Mutating a minibinder against a TerB family tellurite resistance protein

The target, a TerB family protein from Bacillota: MEQKTLLVSSVEYYSYLKNIPANKVFLSFRQASILTMLLESNASFPEMDLDFYAGMIDGVISMESDAEENDYAHYKERISLVSEVVKMLAQKHQLDAIEACGIYYESHTAETVSEDKTGYYQKMAAEIYALVEAEKK

The starting binder, 83 residues long: MSEELREFIKKLPSDELRIFAEELSGFLDFAADYFIKKGKTAEEIISEIRKLLRIMSPNISDELYDALIKEVEYAVKEFKARQ

This is the structural model for those sequences.
């Protein structure tokens, strides 16, 4: 799996499984060195699915699920959208996968996209990319 | 969890390390089951789990590493023998 797609898929799927906003999931993964672990695991096991990576993450950290309703059900749409945005960021700024994901997930735009109720998961990747770039000004 | 691994975990110097070892053991059981369902041989499963354990916990003692691997080897070989 391509590195940026792997990181985004793992974050967004885990957000769905734990009912936690994806931007908060990413920050926890980076703090616990999970991003590096995922990249190393994918190099050794390139055909593993998202359930395997989620189990692997659960083996290293514990994140609490506290919501009664799942507000993150559109993770497939978020994966597709955010993967494209992160690839655009990586290309524009000549960043590796972790750096590009960092720029995206640290943005206020990512916070809005992470909540399905905003409807931002339905927007075009170019639009989300433009919003992220505008925050740097 | 085997009695051998349970006793080894009790001897670890902190609650934090004991909890980590228990959670790691739980994941290795999950991973073994995952590879079994993918149709891997016992030798393939153990090889993959050795790699996973090094990736997830590069700094654990060789003694803890070996104890965890022994536990998984036993479980995988028993399961395969019953197929």
């Amino acid at each position: 799996m391509e590195q940026k797609t792997l990181l985004v898929s793992s974050v967004e799927y885990y957000s769905y499984l734990k009912n936690i906003p994806a931007n908060k999931v990413f920050l926890s993964f980076r703090q616990a060195s999970i991003l590096t672990m995922l990249l190393e695991s994918n190099a050794s096991f390139p055909e593993m699915d998202l359930d395997f990576y989620a189990g692997m993450i659960d083996g290293v950290i514990s994140m609490e699920s506290d919501a009664e309703e799942n507000d993150y059900a559109h993770y497939k749409e978020r994966i597709s959208l955010v993967s494209e945005v992160v690839k655009m960021l990586a290309q524009k700024h000549q960043l590796d996968a972790i750096e590009a994901c960092g720029i995206y997930y640290e943005s206020h735009t990512a916070e809005t996209v992470s909540e399905d109720k905003t409807g931002y998961y339905q927007k075009m990747a170019a639009e989300i990319y433009a919003l992220v770039e505008a925050e740097k000004k | 969890m085997s009695e051998e691994l349970r006793e080894f975990i009790k001897k670890l110097p902190s609650d934090e390390l004991r909890i980590f070892a228990e959670e790691l053991s739980g994941f290795l059981d999950f991973a073994a089951d995952y590879f079994i369902k993918k149709g891997k041989t016992a030798e393939e499963i153990i090889s993959e789990i050795r790699k996973l354990l090094r990736i997830m916990s590069p700094n654990i003692s060789d003694e803890l590493y070996d104890a965890l691997i022994k536990e998984v080897e036993y479980a995988v070989k028993e399961f395969k023998a019953r197929q």

The site is largely hydrophobic. Target M37, F52, G55, M56, G59 and V60 lie in helices, target F45, M48 and I61 lie in loops, and acidic residues such as target E40, E47 and D49 accompany them. The binder faces this surface with helices 2 and 3.

All structures and binding effects here are computed rather than measured, and they may be mistaken. Each mutant is built on, and compared with, the best design so far, called the incumbent. Residues belong to the binder unless marked as the target's.

1. In helix 2, L24 grazes target G59, while F35 rests against target M48 and F52. Does L24Y with F35G represent an improvement in binding? Result: No, a large predicted regression, so the starting design stays. The mutant cannot be placed reliably on the target. Glycine removes an aromatic contact and may loosen the helix, though the tyrosine could also contribute.

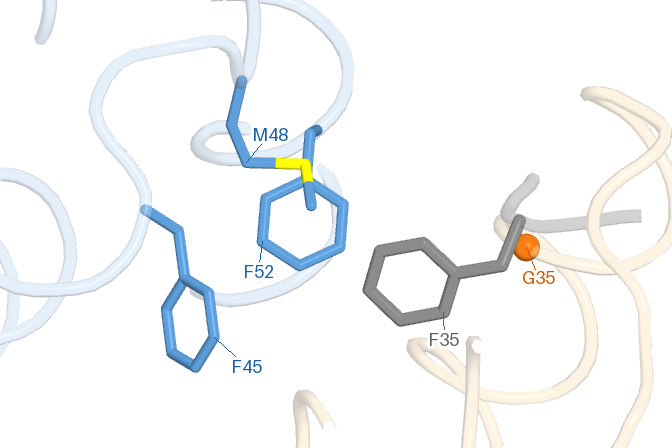
F35G beside target F45, M48 and F52, with the old side chain gray, the new one orange and target residues blue. Throughout, dashed lines are the polar contacts of just the one model drawn; some don't hold up in repeat predictions, and the text doesn't count them.

2. E23 in helix 2 only brushes target G59, and F79 in helix 4 has no lasting target contact. Does binding survive E23R and F79K intact? Result: Yes, and it is predicted to improve, making this the incumbent. R23 lies against target G59 and I61, while K79 stays off the interface. Both mutations make the binder more positive, which may suit this acidic target.

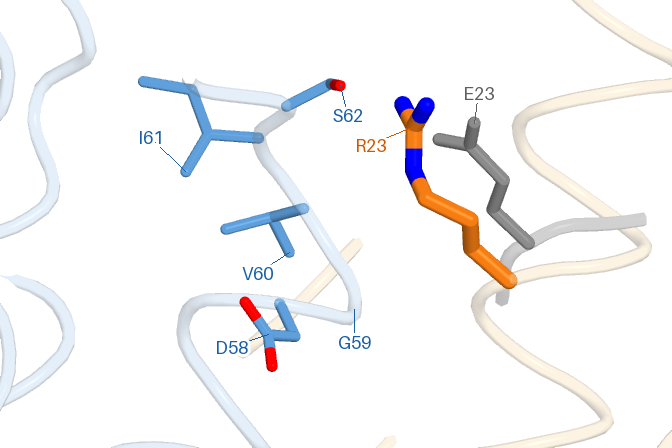
E23R with target D58, G59, V60, I61 and S62.

3. F27 in helix 2 covers target F52, G55 and M56, and the binder's own M56, in helix 3, meets target M37, M56, G59 and V60. Are F27H and M56I likely to harm binding? Result: Yes, severe harm is predicted. No dependable binding arrangement emerges. A more polar ring and a shorter, branched side chain may both fit this hydrophobic patch poorly.

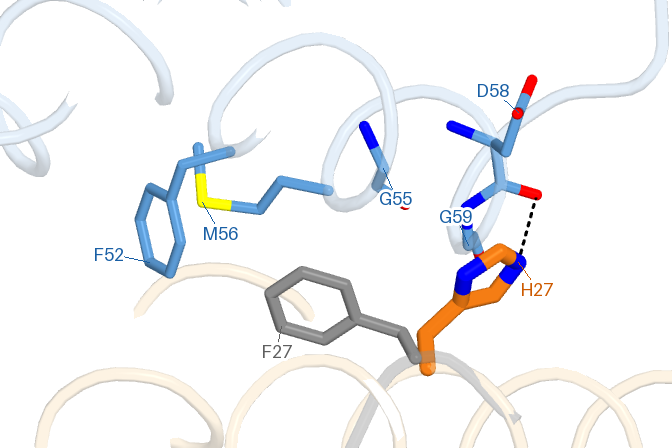
F27H with target F52, G55, M56, D58 and G59.

4. In helix 3, L52 touches target F45, F52 and M56, one turn from where M56 spans target M37, M56, G59 and V60. Do L52F and M56L together favour or disfavour binding? Result: They strongly disfavour it in the prediction. The new phenylalanine misses target M56, and L56 only skims target M37, E40 and S41. Nearby contacts shift too, with I55 trading target E40 for F45, suggesting that hydrophobic replacements also need a matching shape.

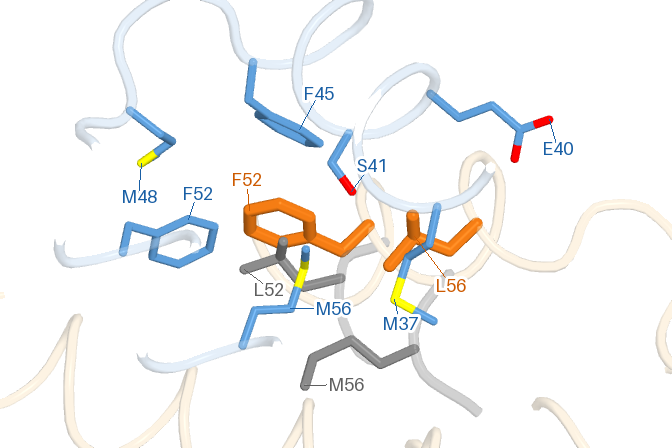
L52F and M56L with target M37, E40, S41, F45, M48, F52 and M56.

5. R23 leans on target G59 and I61. What happens to binding with R23S? Result: Predicted binding is roughly unchanged, and the incumbent keeps R23. Serine still touches target G59 but not I61. That extra contact thus seems dispensable here, and the gain in mutant 2 may owe more to losing the glutamate, or to F79K.

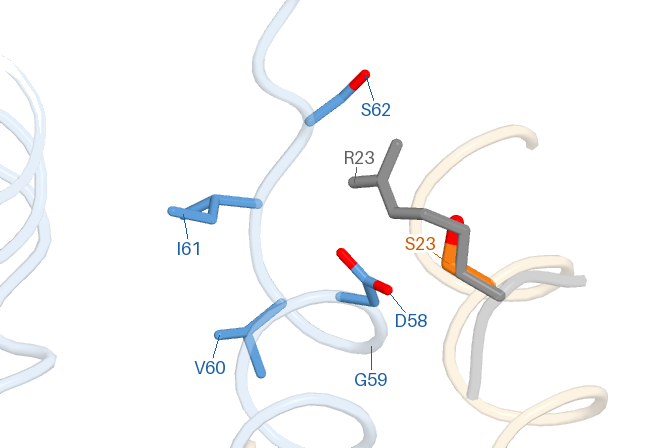
R23S with target D58, G59, V60, I61 and S62.

6. F27 and L52 both press on target F52 and M56, from different helices. Does the F27D, L52I mutant bind more tightly than the incumbent? Result: No, computed binding is far weaker. The model finds no convincing complex. Burying a charged aspartate against hydrophobic residues is probably costly, although its effect cannot be separated from that of L52I.

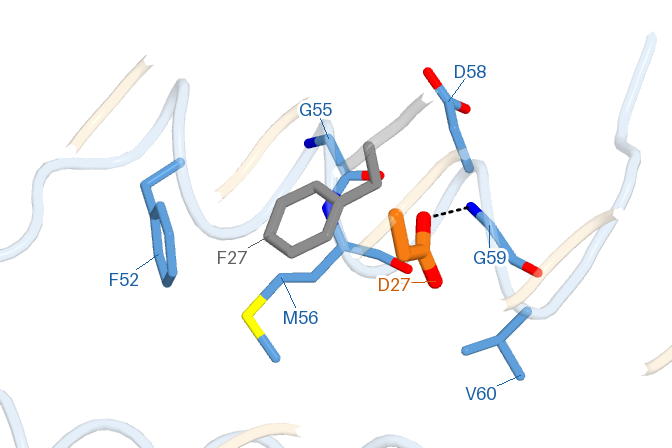
F27D with target F52, G55, M56, D58, G59 and V60.

7. F27 sits over target F52, G55 and M56, and I55 in helix 3 contacts target M37 and E40. Is F27M with I55M an improvement? Result: No, predicted binding falls sharply, and the binder's position becomes uncertain. Methionine preserves hydrophobicity, but its flexible chain may be a poor substitute for a flat ring or a compact branched group.

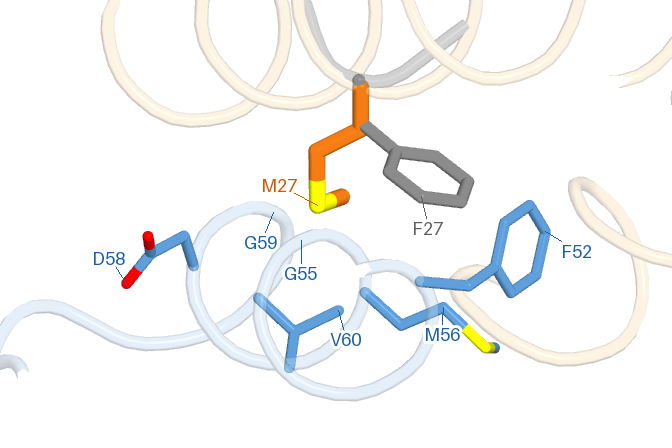
F27M, laid onto the incumbent's pose, with target F52, G55, M56, D58, G59 and V60.

8. F30 in helix 2 touches target F52, and L52 touches target F45, F52 and M56. Does binding come through F30I and L52F intact? Result: No, it is expected to weaken greatly, with no reliable placement on the target. Both mutants carrying L52F have fared badly, hinting that a ring crowds this position, but neither isolates it.

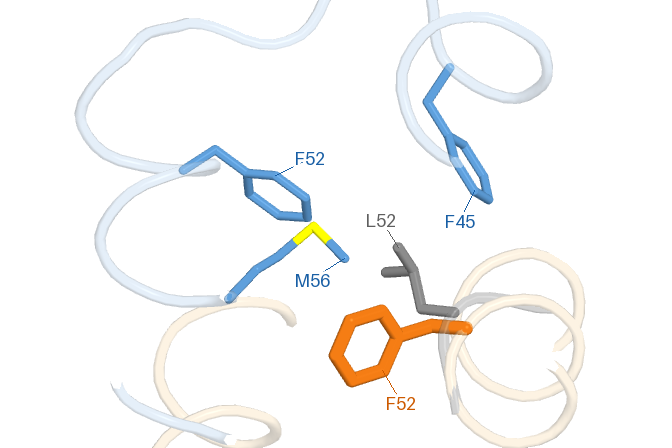
L52F, laid onto the incumbent's pose, with target F45, F52 and M56.

9. F20 in helix 2 contacts target V60, while I55 meets target M37 and E40. Are F20L and I55Y likely to be harmful? Result: No, they are predicted to be neutral, and the incumbent stays. L20 only grazes target G59 and V60, while Y55 lies along target E40 and S41 and hydrogen-bonds to target S44. A gain may offset a loss, or both positions may simply be tolerant.

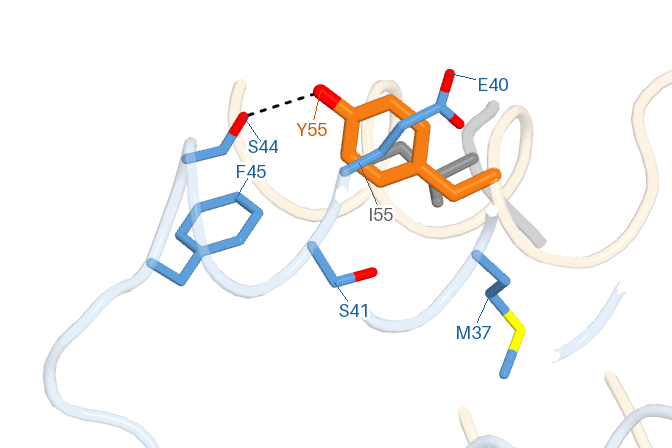
I55Y with target M37, E40, S41, S44 and F45.

10. F30 and L52 share target F52, with L52 also reaching target F45 and M56. Does F30L with L52P favour or disfavour binding? Result: The pair heavily disfavours modelled binding. No trustworthy complex is found. Proline lacks the backbone hydrogen-bond donor a helix relies on and probably distorts helix 3, and losing the F30 ring may add to the damage.

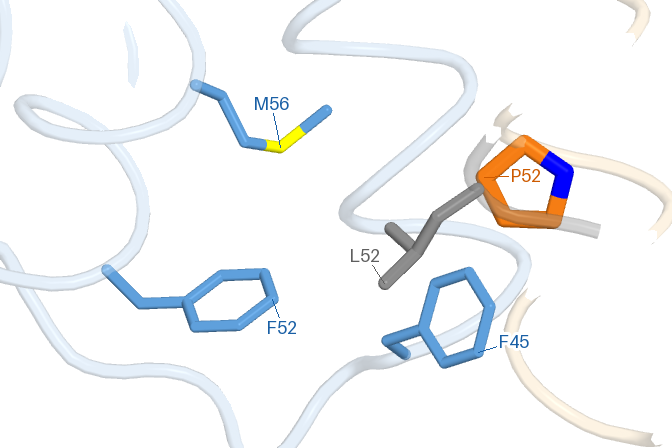
L52P, laid onto the incumbent's pose, with target F45, F52 and M56.

11. A31 in helix 2 sits against target F52, and K51 in helix 3 lies along target F45. What happens if we go with A31Y and K51M? Result: Predicted binding gets much weaker, and the binder has no well-defined docking position. Tyrosine may be too large for the space alanine occupies, though K51M is not tested alone.

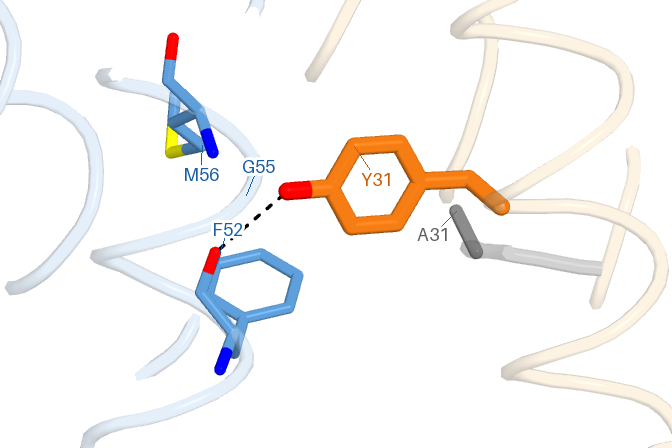
A31Y with target F52, G55 and M56.

12. The neighbours F30 and A31 both contact target F52. Does the F30Y, A31I mutant bind more tightly than the incumbent? Result: No, binding is predicted to be weaker. I31 still meets target F52, but Y30 leaves it and merely brushes target D51. Either the added hydroxyl or the extra bulk at position 31 could displace the ring.

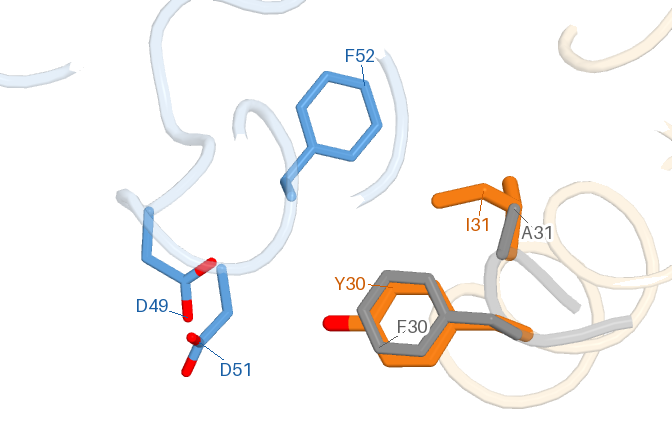
F30Y and A31I with target D49, D51 and F52.

13. F27 rests on target F52, G55 and M56. Does F27W represent an improvement? Result: No, computed binding is neither better nor worse, so F27 stays. Tryptophan touches the same target residues. A larger hydrophobic ring seems acceptable, perhaps because target G55 has no side chain to obstruct it.

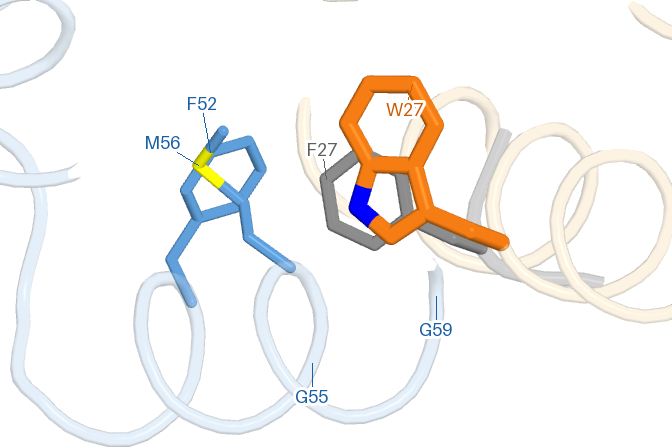
F27W with target F52, G55, M56 and G59.

14. L24 makes only glancing contact with target G59. Does binding survive L24R intact? Result: Yes, and the prediction improves, so L24R is carried forward. R24 hydrogen-bonds to the backbone of target G59 and rests on target V60, which F20 and the binder's M56 cease to contact. F30 also gains target G55. Arginine's long chain and hydrogen-bonding tip probably explain the benefit.

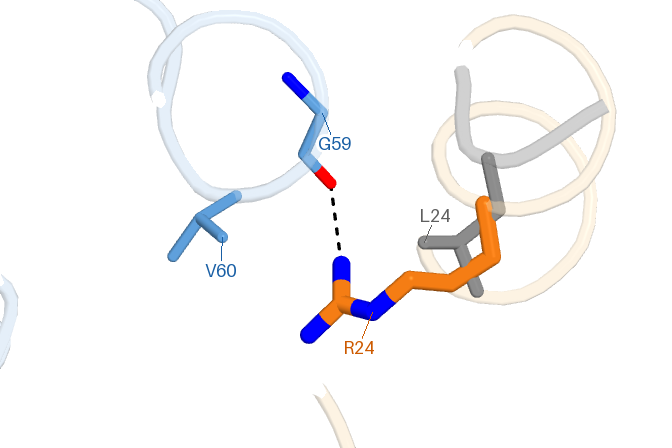
L24R with target G59 and V60.

15. In the incumbent, F35 touches target M48, while K38, further along helix 2, has no persistent target partner. Are F35L and K38R likely to harm binding? Result: No, a large benefit is predicted, and both join the incumbent. L35 only skims target M48, but R38 forms a salt bridge with target D49. That bridge is the likeliest cause, though neither mutation is isolated. Meanwhile E48 ends up near the similarly charged target E47.

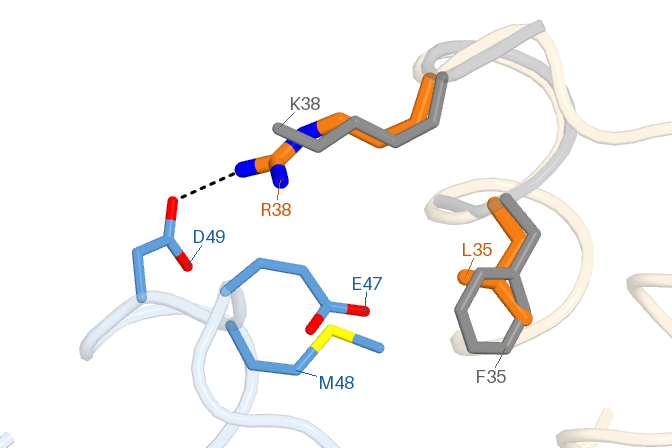
F35L and K38R with target E47, M48 and D49.

16. F30 now lies against target F52 and G55. Does F30A favour or disfavour binding? Result: It strongly disfavours predicted binding. Alanine keeps no stable target contact. R23 also loses target I61 and a hydrogen bond to the backbone of target V60, and Y34 loses its hydrogen bond to target D49. The ring therefore seems to help seat the whole of helix 2.

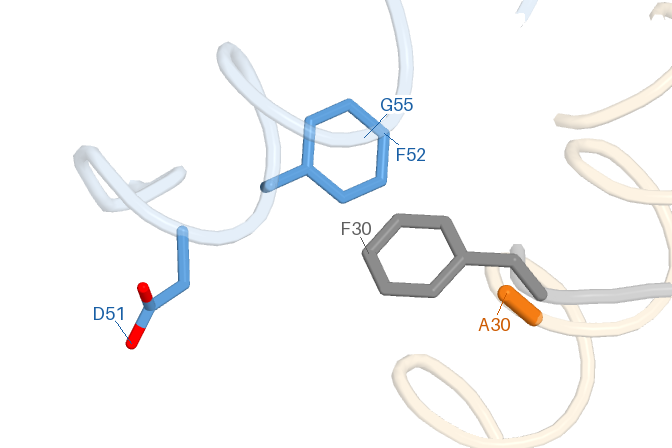
F30A with target D51, F52 and G55.

17. K51 contacts target F45, while V72 in helix 4 is off the interface. What happens to binding with K51I and V72A? Result: It improves in the model, and this mutant becomes the incumbent. I51 keeps target F45, and A72 makes no lasting target contact. The binder's M56 regains target V60, while F27 loses target G55. Isoleucine plausibly suits an aromatic partner better than charged lysine does, though V72A may act indirectly.

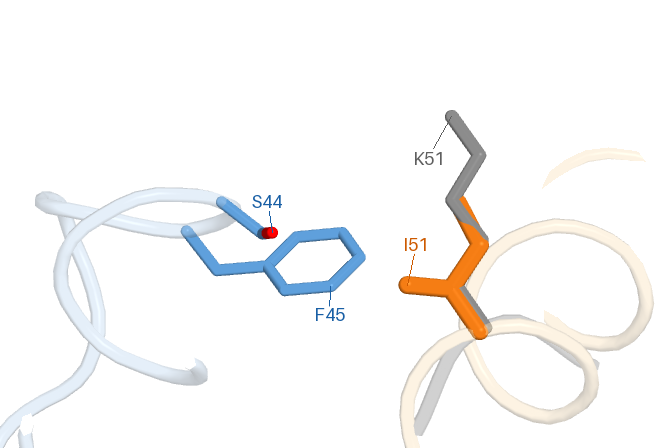
K51I with target S44 and F45.

18. F30 covers target F52 and G55, and E48 in helix 3 touches target F45 close to target E47. Does the F30I, E48D mutant bind more tightly than the incumbent? Result: No, weaker binding is expected. D48 keeps target F45 without the close approach to target E47, but I30 loses hold of the target and R23 loses its bond to the backbone of target V60. The missing ring probably outweighs any relief of repulsion.

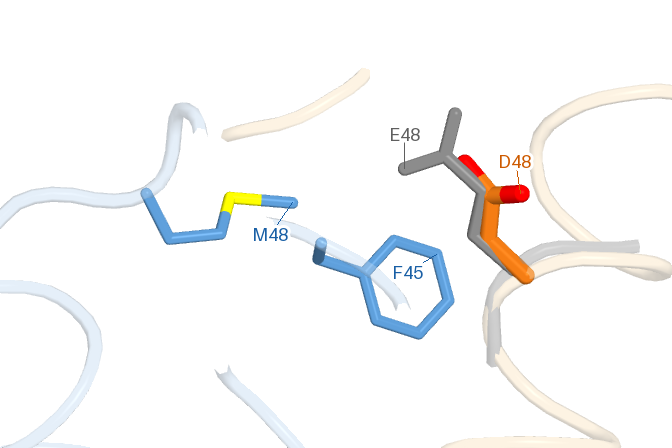
E48D with target F45 and M48.

19. R23 contacts target G59 and I61 and bonds to the backbone of target V60, while the binder's M56 nestles among target M37, M56, G59 and V60. Does R23N with M56D represent an improvement? Result: No, a large regression is predicted. N23 only brushes target G59 and V60, and D56 retains just target M37. Since serine was tolerated at position 23, a short, charged aspartate in a hydrophobic patch is the likelier cause.

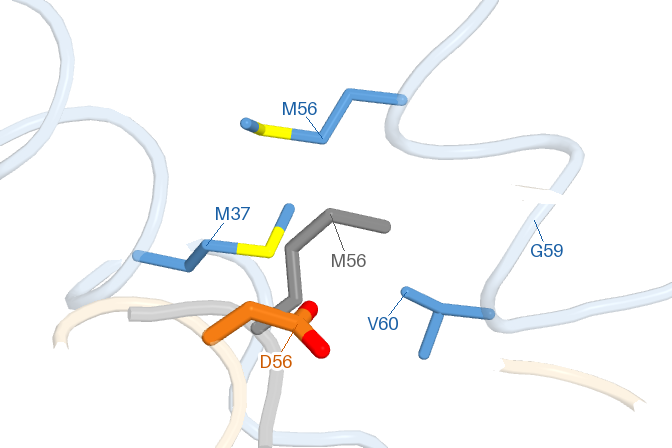
M56D with target M37, M56, G59 and V60.

The best design overall is mutant 17, which carries E23R, L24R, F35L, K38R, K51I, V72A and F79K. It is predicted to bind far better than the start, and its interface is modelled with confidence.

Its sequence: MSEELREFIKKLPSDELRIFAERRSGFLDFAADYLIKRGKTAEEIISEIRILLRIMSPNISDELYDALIKEAEYAVKEKKARQ

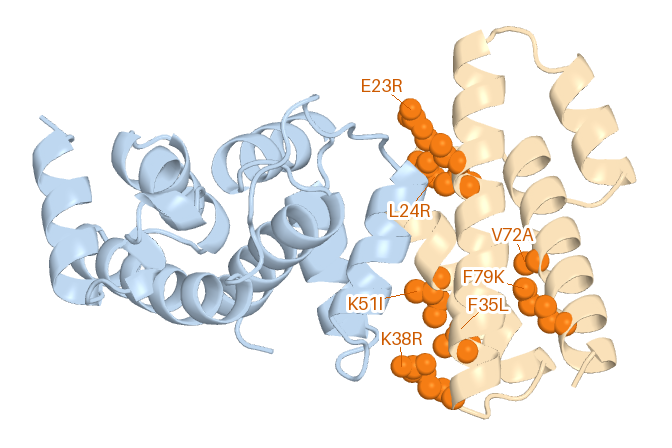
The final complex, with the target pale blue, the binder pale orange and side chains that differ from the start as orange spheres.

What does this target want from a binder? The predictions favour a closely fitted hydrophobic centre, with F27, F30, L52 and M56 covering the surface around target F52 and M56. Position 27 accepts phenylalanine or tryptophan, and position 30 does best with phenylalanine. Leucine at 52, methionine at 56 and a small residue at 31 also appear preferable, although that evidence comes from paired mutations. Beside them, I51 offers target F45 a hydrophobic partner, and I55 meets target M37 and E40.

At the edges, the predictions favour long hydrogen-bond donors and positive charge. R24 reaches the backbone of target G59 and the seemingly more replaceable R23 reaches that of target V60, while Y34 and R38 engage target D49 at the other end of the site.

The predictions argue against removing the ring at position 30. With less certainty about each single mutation, they also discourage acidic residues at 27 or 56, histidine or methionine at 27, added bulk at 31 or 52, and glycine or proline within the contacting helices.